The binder covers a patch of its target, a DUF4188 domain-containing protein from Actinomycetes, where a helix, neighboring strands and a proline-bearing loop meet. Leucines, isoleucines and aromatic rings make much of this surface oily, with arginines scattered among them.

Target sequence: MADPQAVNMYRLTVAGPPGTRPEKGAVSGRHAADTDGDVTLFLIGLRLNRWRSIGAGLRVVRAMLRLLAGLHDDHESGYRGHRILFGPSPREVMVLQYWDGEDRLRAFATDPGHEHREAWRMFEQMARSGQGVGLWHEIYRVPPGGASSFYRDTPPIGLAAVAGLAPKPRGRRIRAHT

The starting design is a 68-residue minibinder that meets this surface mainly through its first helix and first strand.

Starting sequence: MTNAEKDAQLLRFWRRLWRAVEQGQPVYVDIEFAKDANGRPYARLTIRDADDRVLITVTVYLPDDDDQ

The two are predicted to dock like this:
């Protein structure tokens, strides 16, 4: 069964001028992501630095789509989901990925599998070129207890998109007199 | 679908997104990964306006080879 959350949960608003509307499907009330961490974040992005490099930019985007499609089809990789962010310039796109662990992410990145290897090689070649396309990535390990989250009147985005929402009670009361 | 055809579809998508930013039009982007009846994987990229109306949809087949 396809997991619609892994593919179709990411709706991105182009960061931009006043008048940006909240995404549809906002969940009323106070929530947190139904997890406190034990997740690895992988941020990978590109920036079209020169308009004339649009061809190189398109090839990078195609490679990124192949990588995401491969992850969608690979239920054993440790991949949990992603969020694609465009902006604030239309020259910029970033993919935020959530993984079960850094070891799982690195195993995927080094897998000699034909399809994944070709897409990674394409991406690396473009990163080396300097042909008006900037590329970057960051990896963060979040230990258990390392994540704190709050959602109010928003769809389950980010960490909540991969872990779900749980009601968040009002702030913990401090026991000042005992 | 050739790589040139894939890039042309991606360019249509990128140009529409660029226009929305220039005009200050709030939009939402969806990407769906699926397979057709023959098992060929594709990405379908959709831009919607603030009223959830579709502004553009493009389909990009993902096999890296040029099967045309």
């Amino acid at each position: 069964m396809a997991d619609p959350q892994a593919v179709n949960m990411y709706r991105l608003t182009v960061a931009g001028p006043p008048g940006t509307r909240p995404e549809k499907g906002a969940v009323s009330g106070r929530h947190a992501a139904d997890t406190d961490g034990d997740v690895t974040l992988f941020l990978i992005g590109l920036r079209l630095n020169r308009w004339r490099s649009i061809g190189a930019g398109l090839r990078v985007v195609r490679a990124m789509l192949r990588l995401l499609a491969g992850l969608h089809d690979d239920h054993e990789s440790g991949y949990r989901g992603h969020r694609i962010l465009f902006g604030p310039s239309p020259r910029e796109v970033m993919v935020l990925q959530y993984w079960d662990g850094e070891d799982r992410l690195r195993a995927f990145a080094t897998d000699p599998g034909h399809e994944h290897r070709e897409a990674w090689r394409m991406f690396e070649q473009m990163a080396r070129s300097g042909q008006g396309v900037g590329l970057w990535h960051e990896i963060y390990r979040v230990p258990p207890g390392g994540a704190s989250s709050f959602y109010r009147d928003t769809p389950p985005i980010g960490l909540a998109a991969v872990a779900g929402l749980a009601p968040k009670p009002r702030g913990r009361r401090i026991r000042a007199h005992t | 679908m050739t790589n040139a055809e894939k890039d042309a579809q991606l360019l249509r998508f990128w140009r529409r997104l660029w226009r929305a930013v220039e005009q200050g039009q709030p939009v939402y982007v969806d990407i769906e990964f699926a397979k057709d009846a023959n098992g060929r994987p594709y990405a379908r990229l959709t831009i919607r306006d603030a009223d959830d109306r579709v502004l553009i949809t493009v389909t990009v087949y993902l096999p890296d080879d040029d099967d045309q």

Every structure and binding outcome here comes from a calculation, and none from a measurement.

## Variant 1: Asn3

What happens on changing asparagine 3 to proline? Asn3 sits early in the binder's helix, against target Arg62.

Result: Predicted affinity falls. Pro3 only grazes Arg62, the binder shifts, and its Leu11 and Trp14 lose contacts with the target helix. Proline's rigid backbone may alter how the binder's helix settles.

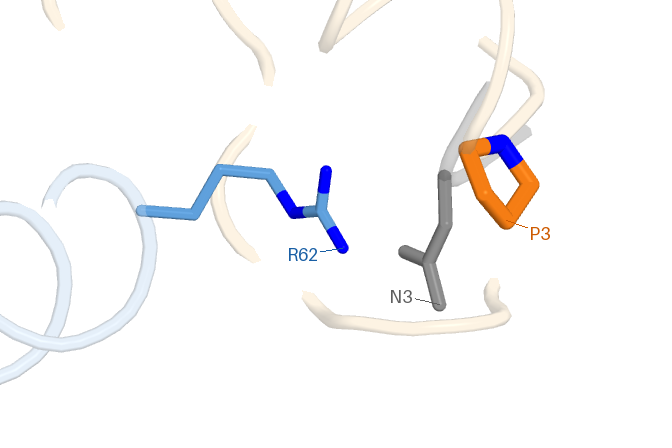
Asparagine 3 to proline beside target Arg62, with the old side chain gray, the new one orange and the target blue. Throughout, dashed lines are the polar contacts of just the one model drawn; the text follows the consensus of the predictions, so the two can differ.

## Variant 2: Tyr28

Does changing tyrosine 28 to serine matter? This first-strand ring rests on target Thr13 and Pro22.

Result: Predicted affinity is about the same. Ser28 has no lasting partner, and in the shifted complex binder Trp18 reaches target Trp51 while binder Ala43 leaves target Leu65. The tyrosine's contacts appear dispensable.

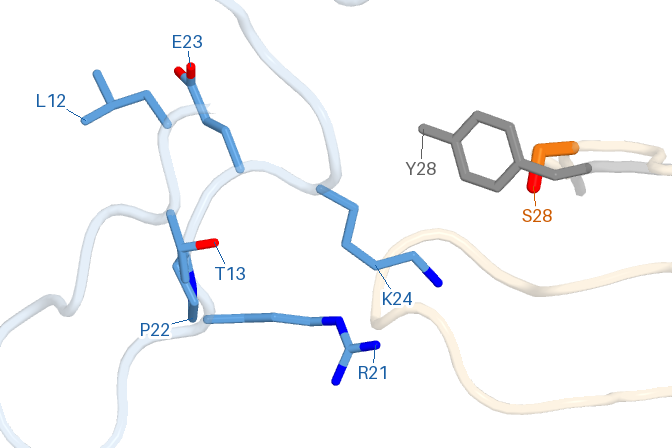
Tyrosine 28 to serine, with target Thr13, Pro22 and their neighbors.

## Variant 3: Leu11 and Val29

How does leucine 11 to lysine fare together with valine 29 to glutamine? Leu11, in the helix, touches target Leu58, and Val29, in the first strand, touches target Phe86.

Result: The pair is strongly disfavored by the calculation, which finds no reliable placement for the binder. Both mutations put polar groups against oily partners, a plausible cause, though their effects cannot be separated.

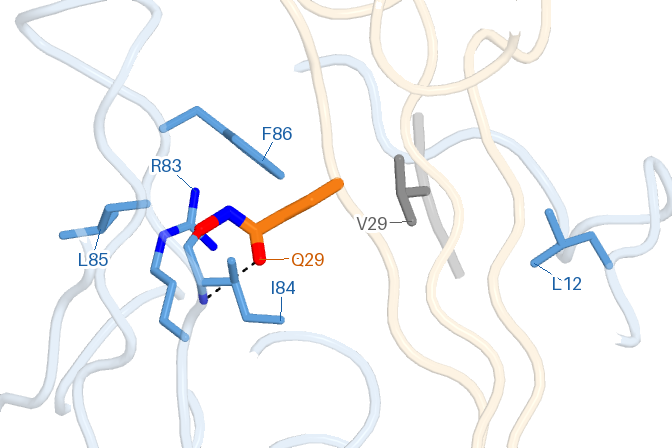
Valine 29 to glutamine, near target Ile84, Leu85 and Phe86.

## Variant 4: Leu10 and Arg48

What about leucine 10 to lysine with arginine 48 to alanine? Leu10 extends from the helix onto target Val61, Arg62 and Leu65. Arg48, in the second strand, lies near another positive charge, target Arg11.

Result: Predicted affinity falls sharply, and the binding arrangement becomes uncertain. A lysine among oily residues and beside Arg62 probably costs more than any relief of repulsion at position 48 can repay.

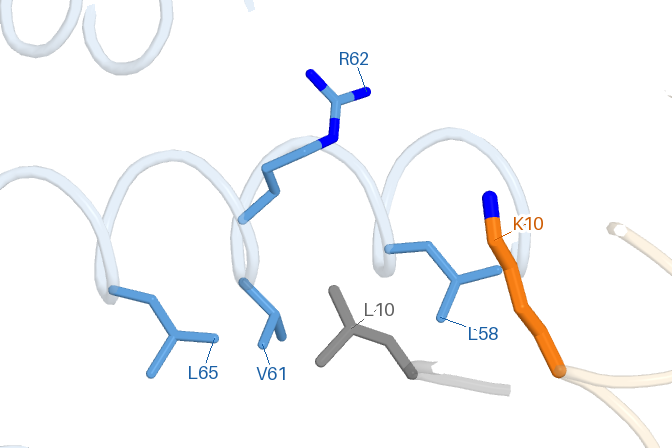
Leucine 10 to lysine, overlaid on the earlier design's pose, with target Leu58, Val61, Arg62 and Leu65.

## Variant 5: Glu32

What follows from shortening glutamate 32 to aspartate? This first-strand residue has no consistent contact with the target.

Result: The predicted effect is neutral. Asp32 keeps the charge and also lacks a partner, which may be why. The binder moves, gaining contact with target Trp51 and losing others, including a salt bridge to target Asp73.

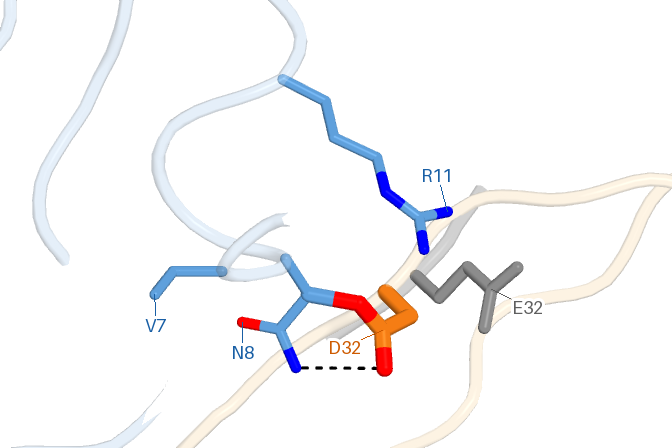
Glutamate 32 to aspartate, with target Val7, Asn8 and Arg11.

## Variant 6: Leu10 and Gly24

How do leucine 10 to methionine and glycine 24 to leucine combine? Leu10 nestles against target Val61, Arg62 and Leu65, while Gly24 sits in a loop without a target partner.

Result: The predicted effect is negative. Met10 now meets target Ile54, and Leu24 meets target Pro17. The binder's first strand gains backbone hydrogen bonds to target Asn8 and Tyr10, but its helix loses contacts with target Leu58 and Arg62. Either mutation could drive this rearrangement.

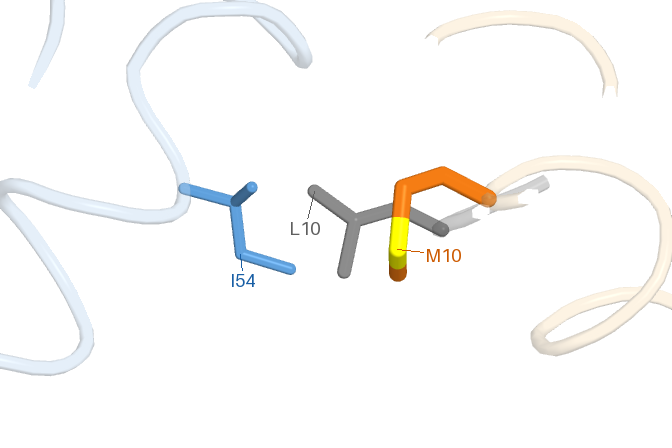
Leucine 10 to methionine beside target Ile54, with the old binder superimposed on the new pose.

## Variant 7: Pro26 and Asp30

What comes of proline 26 to glutamine plus aspartate 30 to tyrosine? Pro26 is a loop residue with no regular target contact. Asp30, in the first strand, forms a salt bridge with target Arg11.

Result: Predicted affinity holds roughly level. Gln26 stays free, while Tyr30 lies along target Gly16, Pro17 and Pro18 and hydrogen-bonds to the backbone of Thr20. These gains may offset the lost bridge and reduced packing on target Phe86 and Leu65.

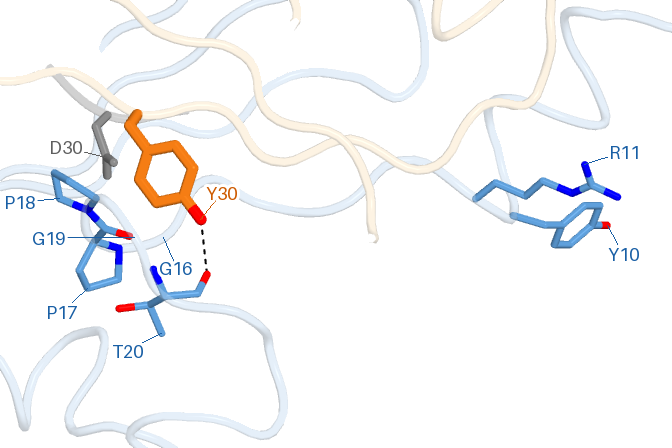
Aspartate 30 to tyrosine, with target Arg11 and the stretch from Gly16 to Thr20.

## Variant 8: Lys6 and Leu10

What if the helix takes both lysine 6 to glutamine and leucine 10 to asparagine? Both original residues touch target Arg62, and Leu10 also reaches Val61 and Leu65.

Result: There is a large fall in predicted affinity, and no dependable complex emerges. Short, polar asparagine probably covers the oily patch poorly. All three variants replacing Leu10 lose ground, and the polar ones lose most, although each carries a second mutation.

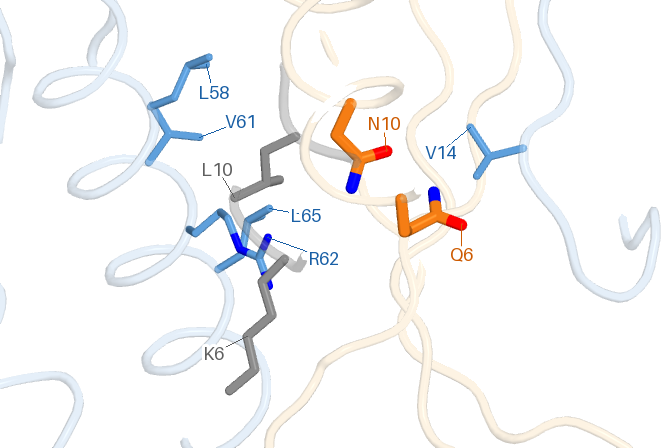
Leucine 10 to asparagine and lysine 6 to glutamine, with target Leu58, Val61, Arg62 and Leu65.

## Variant 9: Trp14

How does the interface respond to tryptophan 14 to glutamate? This helix residue touches target Leu48, Ile54, Gly57, Leu58 and Val61, and hydrogen-bonds to the backbone of Pro90.

Result: The mutation is disfavored by the calculation. Glu14 finds a hydrogen bond to target Trp51 and a salt bridge to Arg91, but the repositioned helix loses contacts with target Leu58 and Arg62. The new polar links apparently cannot replace a broad ring on a hydrophobic surface.

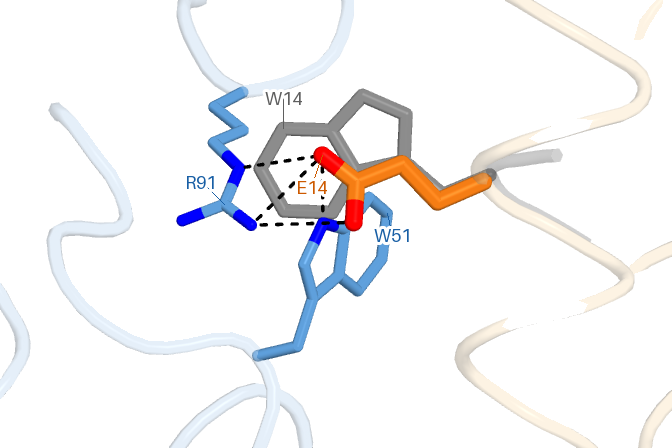
Tryptophan 14 to glutamate near target Trp51 and Arg91, with the old binder superimposed on the new pose.

## Variant 10: Trp18 and Asp52

What is the effect of tryptophan 18 to leucine with aspartate 52 to glycine? Trp18, in the helix, leans on target Pro90 and Arg91. Asp52, in a loop, pairs with the opposite charge of target Lys24.

Result: Predicted affinity falls. Leu18 touches target Trp51 and Pro90 but misses Arg91, Gly52 offers no salt bridge, and binder Leu10 and Trp14 lose some packing. The smaller side chain at 18, the missing charge, or both could be responsible.

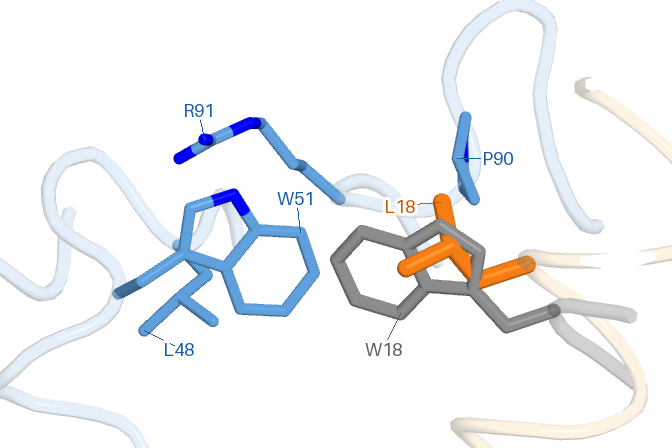
Tryptophan 18 to leucine, with target Leu48, Trp51, Pro90 and Arg91.

## Variant 11: Ala50

The starting design is still the running best, so how does alanine 50 to glutamate compare with it? Ala50 sits in a loop and makes no persistent target contact.

Result: Predicted affinity rises, and this variant becomes the running best. Glu50 has no firm partner either, and as the binder shifts, its Trp14 and Trp18 shed some packing. The contacts do not explain the gain.

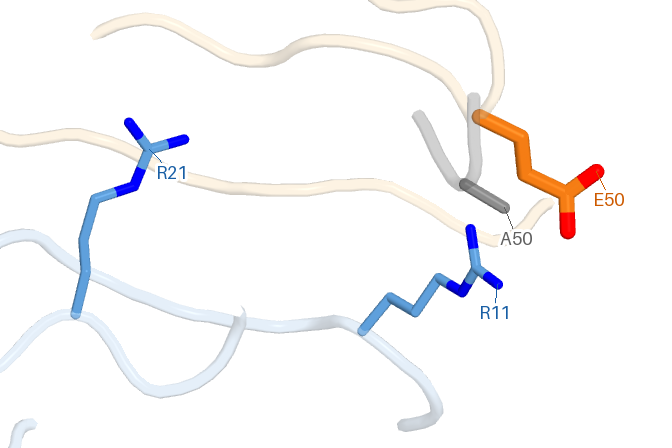
Alanine 50 to glutamate, with target Arg11 and Arg21.

## Variant 12: Val21 and Tyr28

With Glu50 in place, what do valine 21 to histidine and tyrosine 28 to serine do? In the running best, helix residue Val21 only brushes target Asn8, Met9 and Leu12, and strand residue Tyr28 skims target Thr13 and Glu23.

Result: The pair is favored by the calculation, and both mutations carry forward. His21 settles on target Ser89 and Pro90, while Ser28 grazes target Gly16. Binder Trp14 regains target Ile54 and binder Leu17 reaches Pro90, though binder Phe13 loosens from target Phe86. Ser28 alone is neutral in the starting design, so histidine's fit against the loop is the likelier cause, though it is never tested alone.

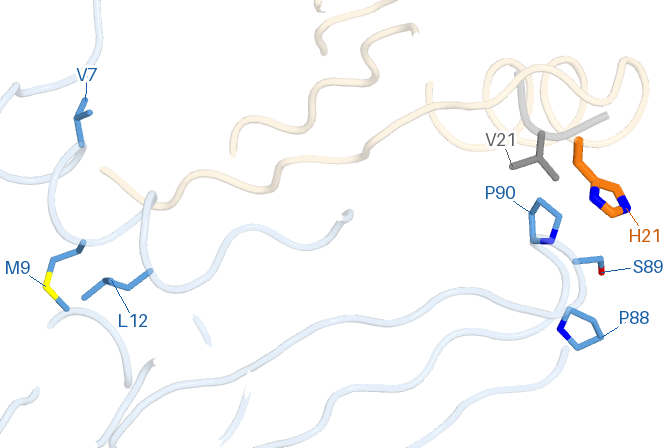
Valine 21 to histidine, with target Met9, Leu12, Ser89 and Pro90.

## Variant 13: Trp18 and Glu50

Where does tryptophan 18 to leucine lead when joined by glutamate 50 to alanine? Trp18 now spans target Trp51, Ser89, Pro90 and Arg91, and loop residue Glu50 lightly touches target Arg21.

Result: The predicted effect is negative. Leu18 keeps only Pro90 and Ala50 has no partner, although binder Leu10 regains target Leu65. Reduced coverage of the loop may matter, but this variant also undoes an earlier gain.

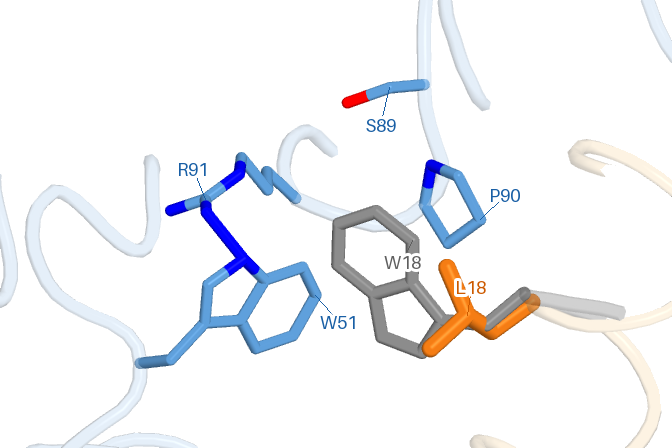
Tryptophan 18 to leucine, with target Trp51, Ser89, Pro90 and Arg91.

## Variant 14: Leu17

What does leucine 17 to histidine do? From the binder's helix, Leu17 contacts both Phe86 and Pro90 of the target.

Result: Predicted affinity falls steeply. His17 keeps Pro90 but loses Phe86. Despite some new packing elsewhere, binder His21 leaves target Ser89 and binder Leu62 leaves target Arg66. A polar ring seems poorly suited to the space between two nonpolar partners.

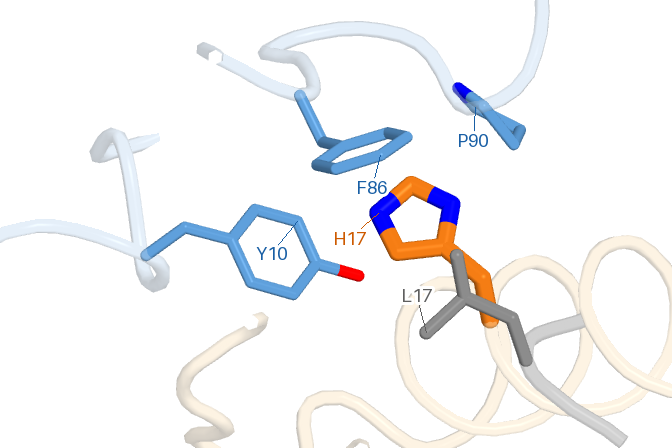
Leucine 17 to histidine, with target Tyr10, Phe86 and Pro90.

## Variant 15: Val29 and Pro63

How does valine 29 to isoleucine fare alongside proline 63 to glutamate? Val29 rests on target Phe86 from the first strand, while loop residue Pro63 has no settled target contact.

Result: The predicted effect is positive, making this the running best. The binder shifts, with Ile29 still on Phe86 and Glu63 unpartnered. Isoleucine's extra carbon may fill the space better, which would fit the poor showing of the variant with polar glutamine here. A contribution from Glu63 is also possible.

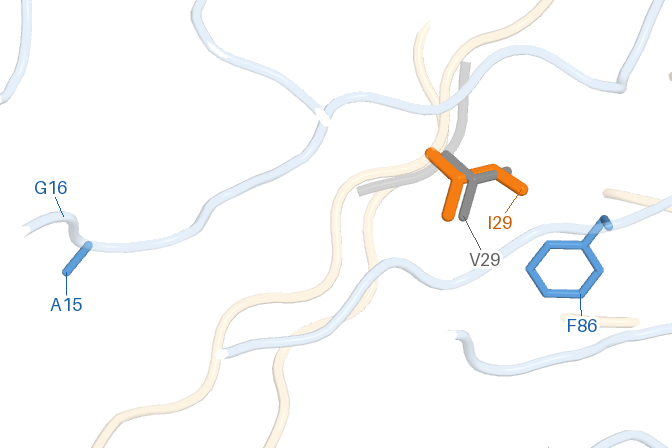
Valine 29 to isoleucine, with target Ala15, Gly16 and Phe86.

## Variant 16: Phe13 and Trp18

What happens with phenylalanine 13 to leucine and tryptophan 18 to leucine, both in the helix? Phe13 just reaches target Phe86, while Trp18 covers target Trp51, Ser89, Pro90 and Arg91.

Result: This variant is heavily disfavored by the calculation. Leu13 has no stable contact, and Leu18 retains only Trp51 and Pro90. Binder Trp14 and His21 also lose packing on target Pro90 and Ser89, respectively. All three variants with Leu18 fare worse, suggesting that the large ring matters, though none isolates it.

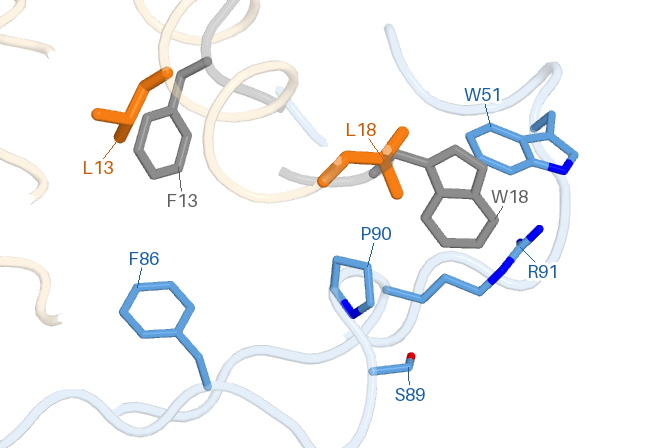
Tryptophan 18 to leucine and phenylalanine 13 to leucine, with target Trp51, Phe86, Ser89, Pro90 and Arg91.

## The overall best

Variant 15 is the best design, with a confidently modelled interface and predicted affinity far above the start. It carries valine 21 to histidine, tyrosine 28 to serine, valine 29 to isoleucine, alanine 50 to glutamate and proline 63 to glutamate.

Final sequence: MTNAEKDAQLLRFWRRLWRAHEQGQPVSIDIEFAKDANGRPYARLTIRDEDDRVLITVTVYLEDDDDQ

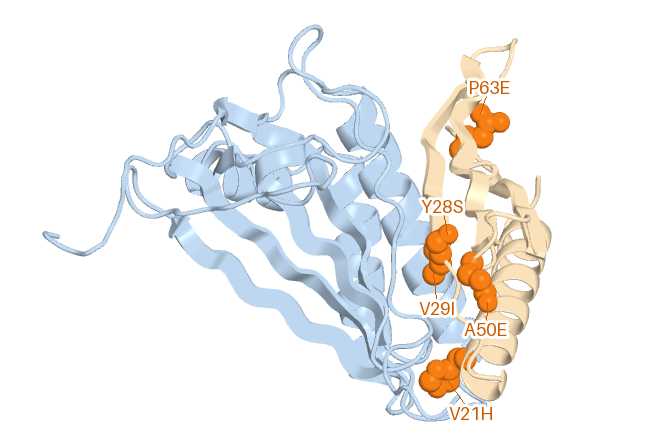
The final complex, with the target pale blue, the binder pale orange and side chains that differ from the start as orange spheres.

## What this target wants

The predictions favor a binder helix with a hydrophobic face: leucine at 10 against target Val61 and Arg62, leucine at 17 between target Phe86 and Pro90, and large aromatic rings at 14 and 18 around target Trp51 and Pro90. Single mutations support Trp14 and Leu17, while the case for Leu10 and Trp18 rests on paired changes. So does the case for histidine at 21 against the target loop and isoleucine at 29 on Phe86.

In the modelled complex, binder Ile31 and Phe33 extend the packing onto target Ile84, Leu65 and Leu68. Binder Asp7, Lys35 and Asp64 form salt bridges with target Arg62, Asp73 and Arg66, respectively, although no variant tests these five positions. Glutamate at 50 is favored for unclear reasons, and positions 26, 28, 30 and 32 tolerate the changes tried.

The predictions argue against proline at binder position 3, against shrinking the tryptophans, and above all against polar or charged side chains at 10, 14, 17 and probably 11 and 29, where the target presents an oily surface.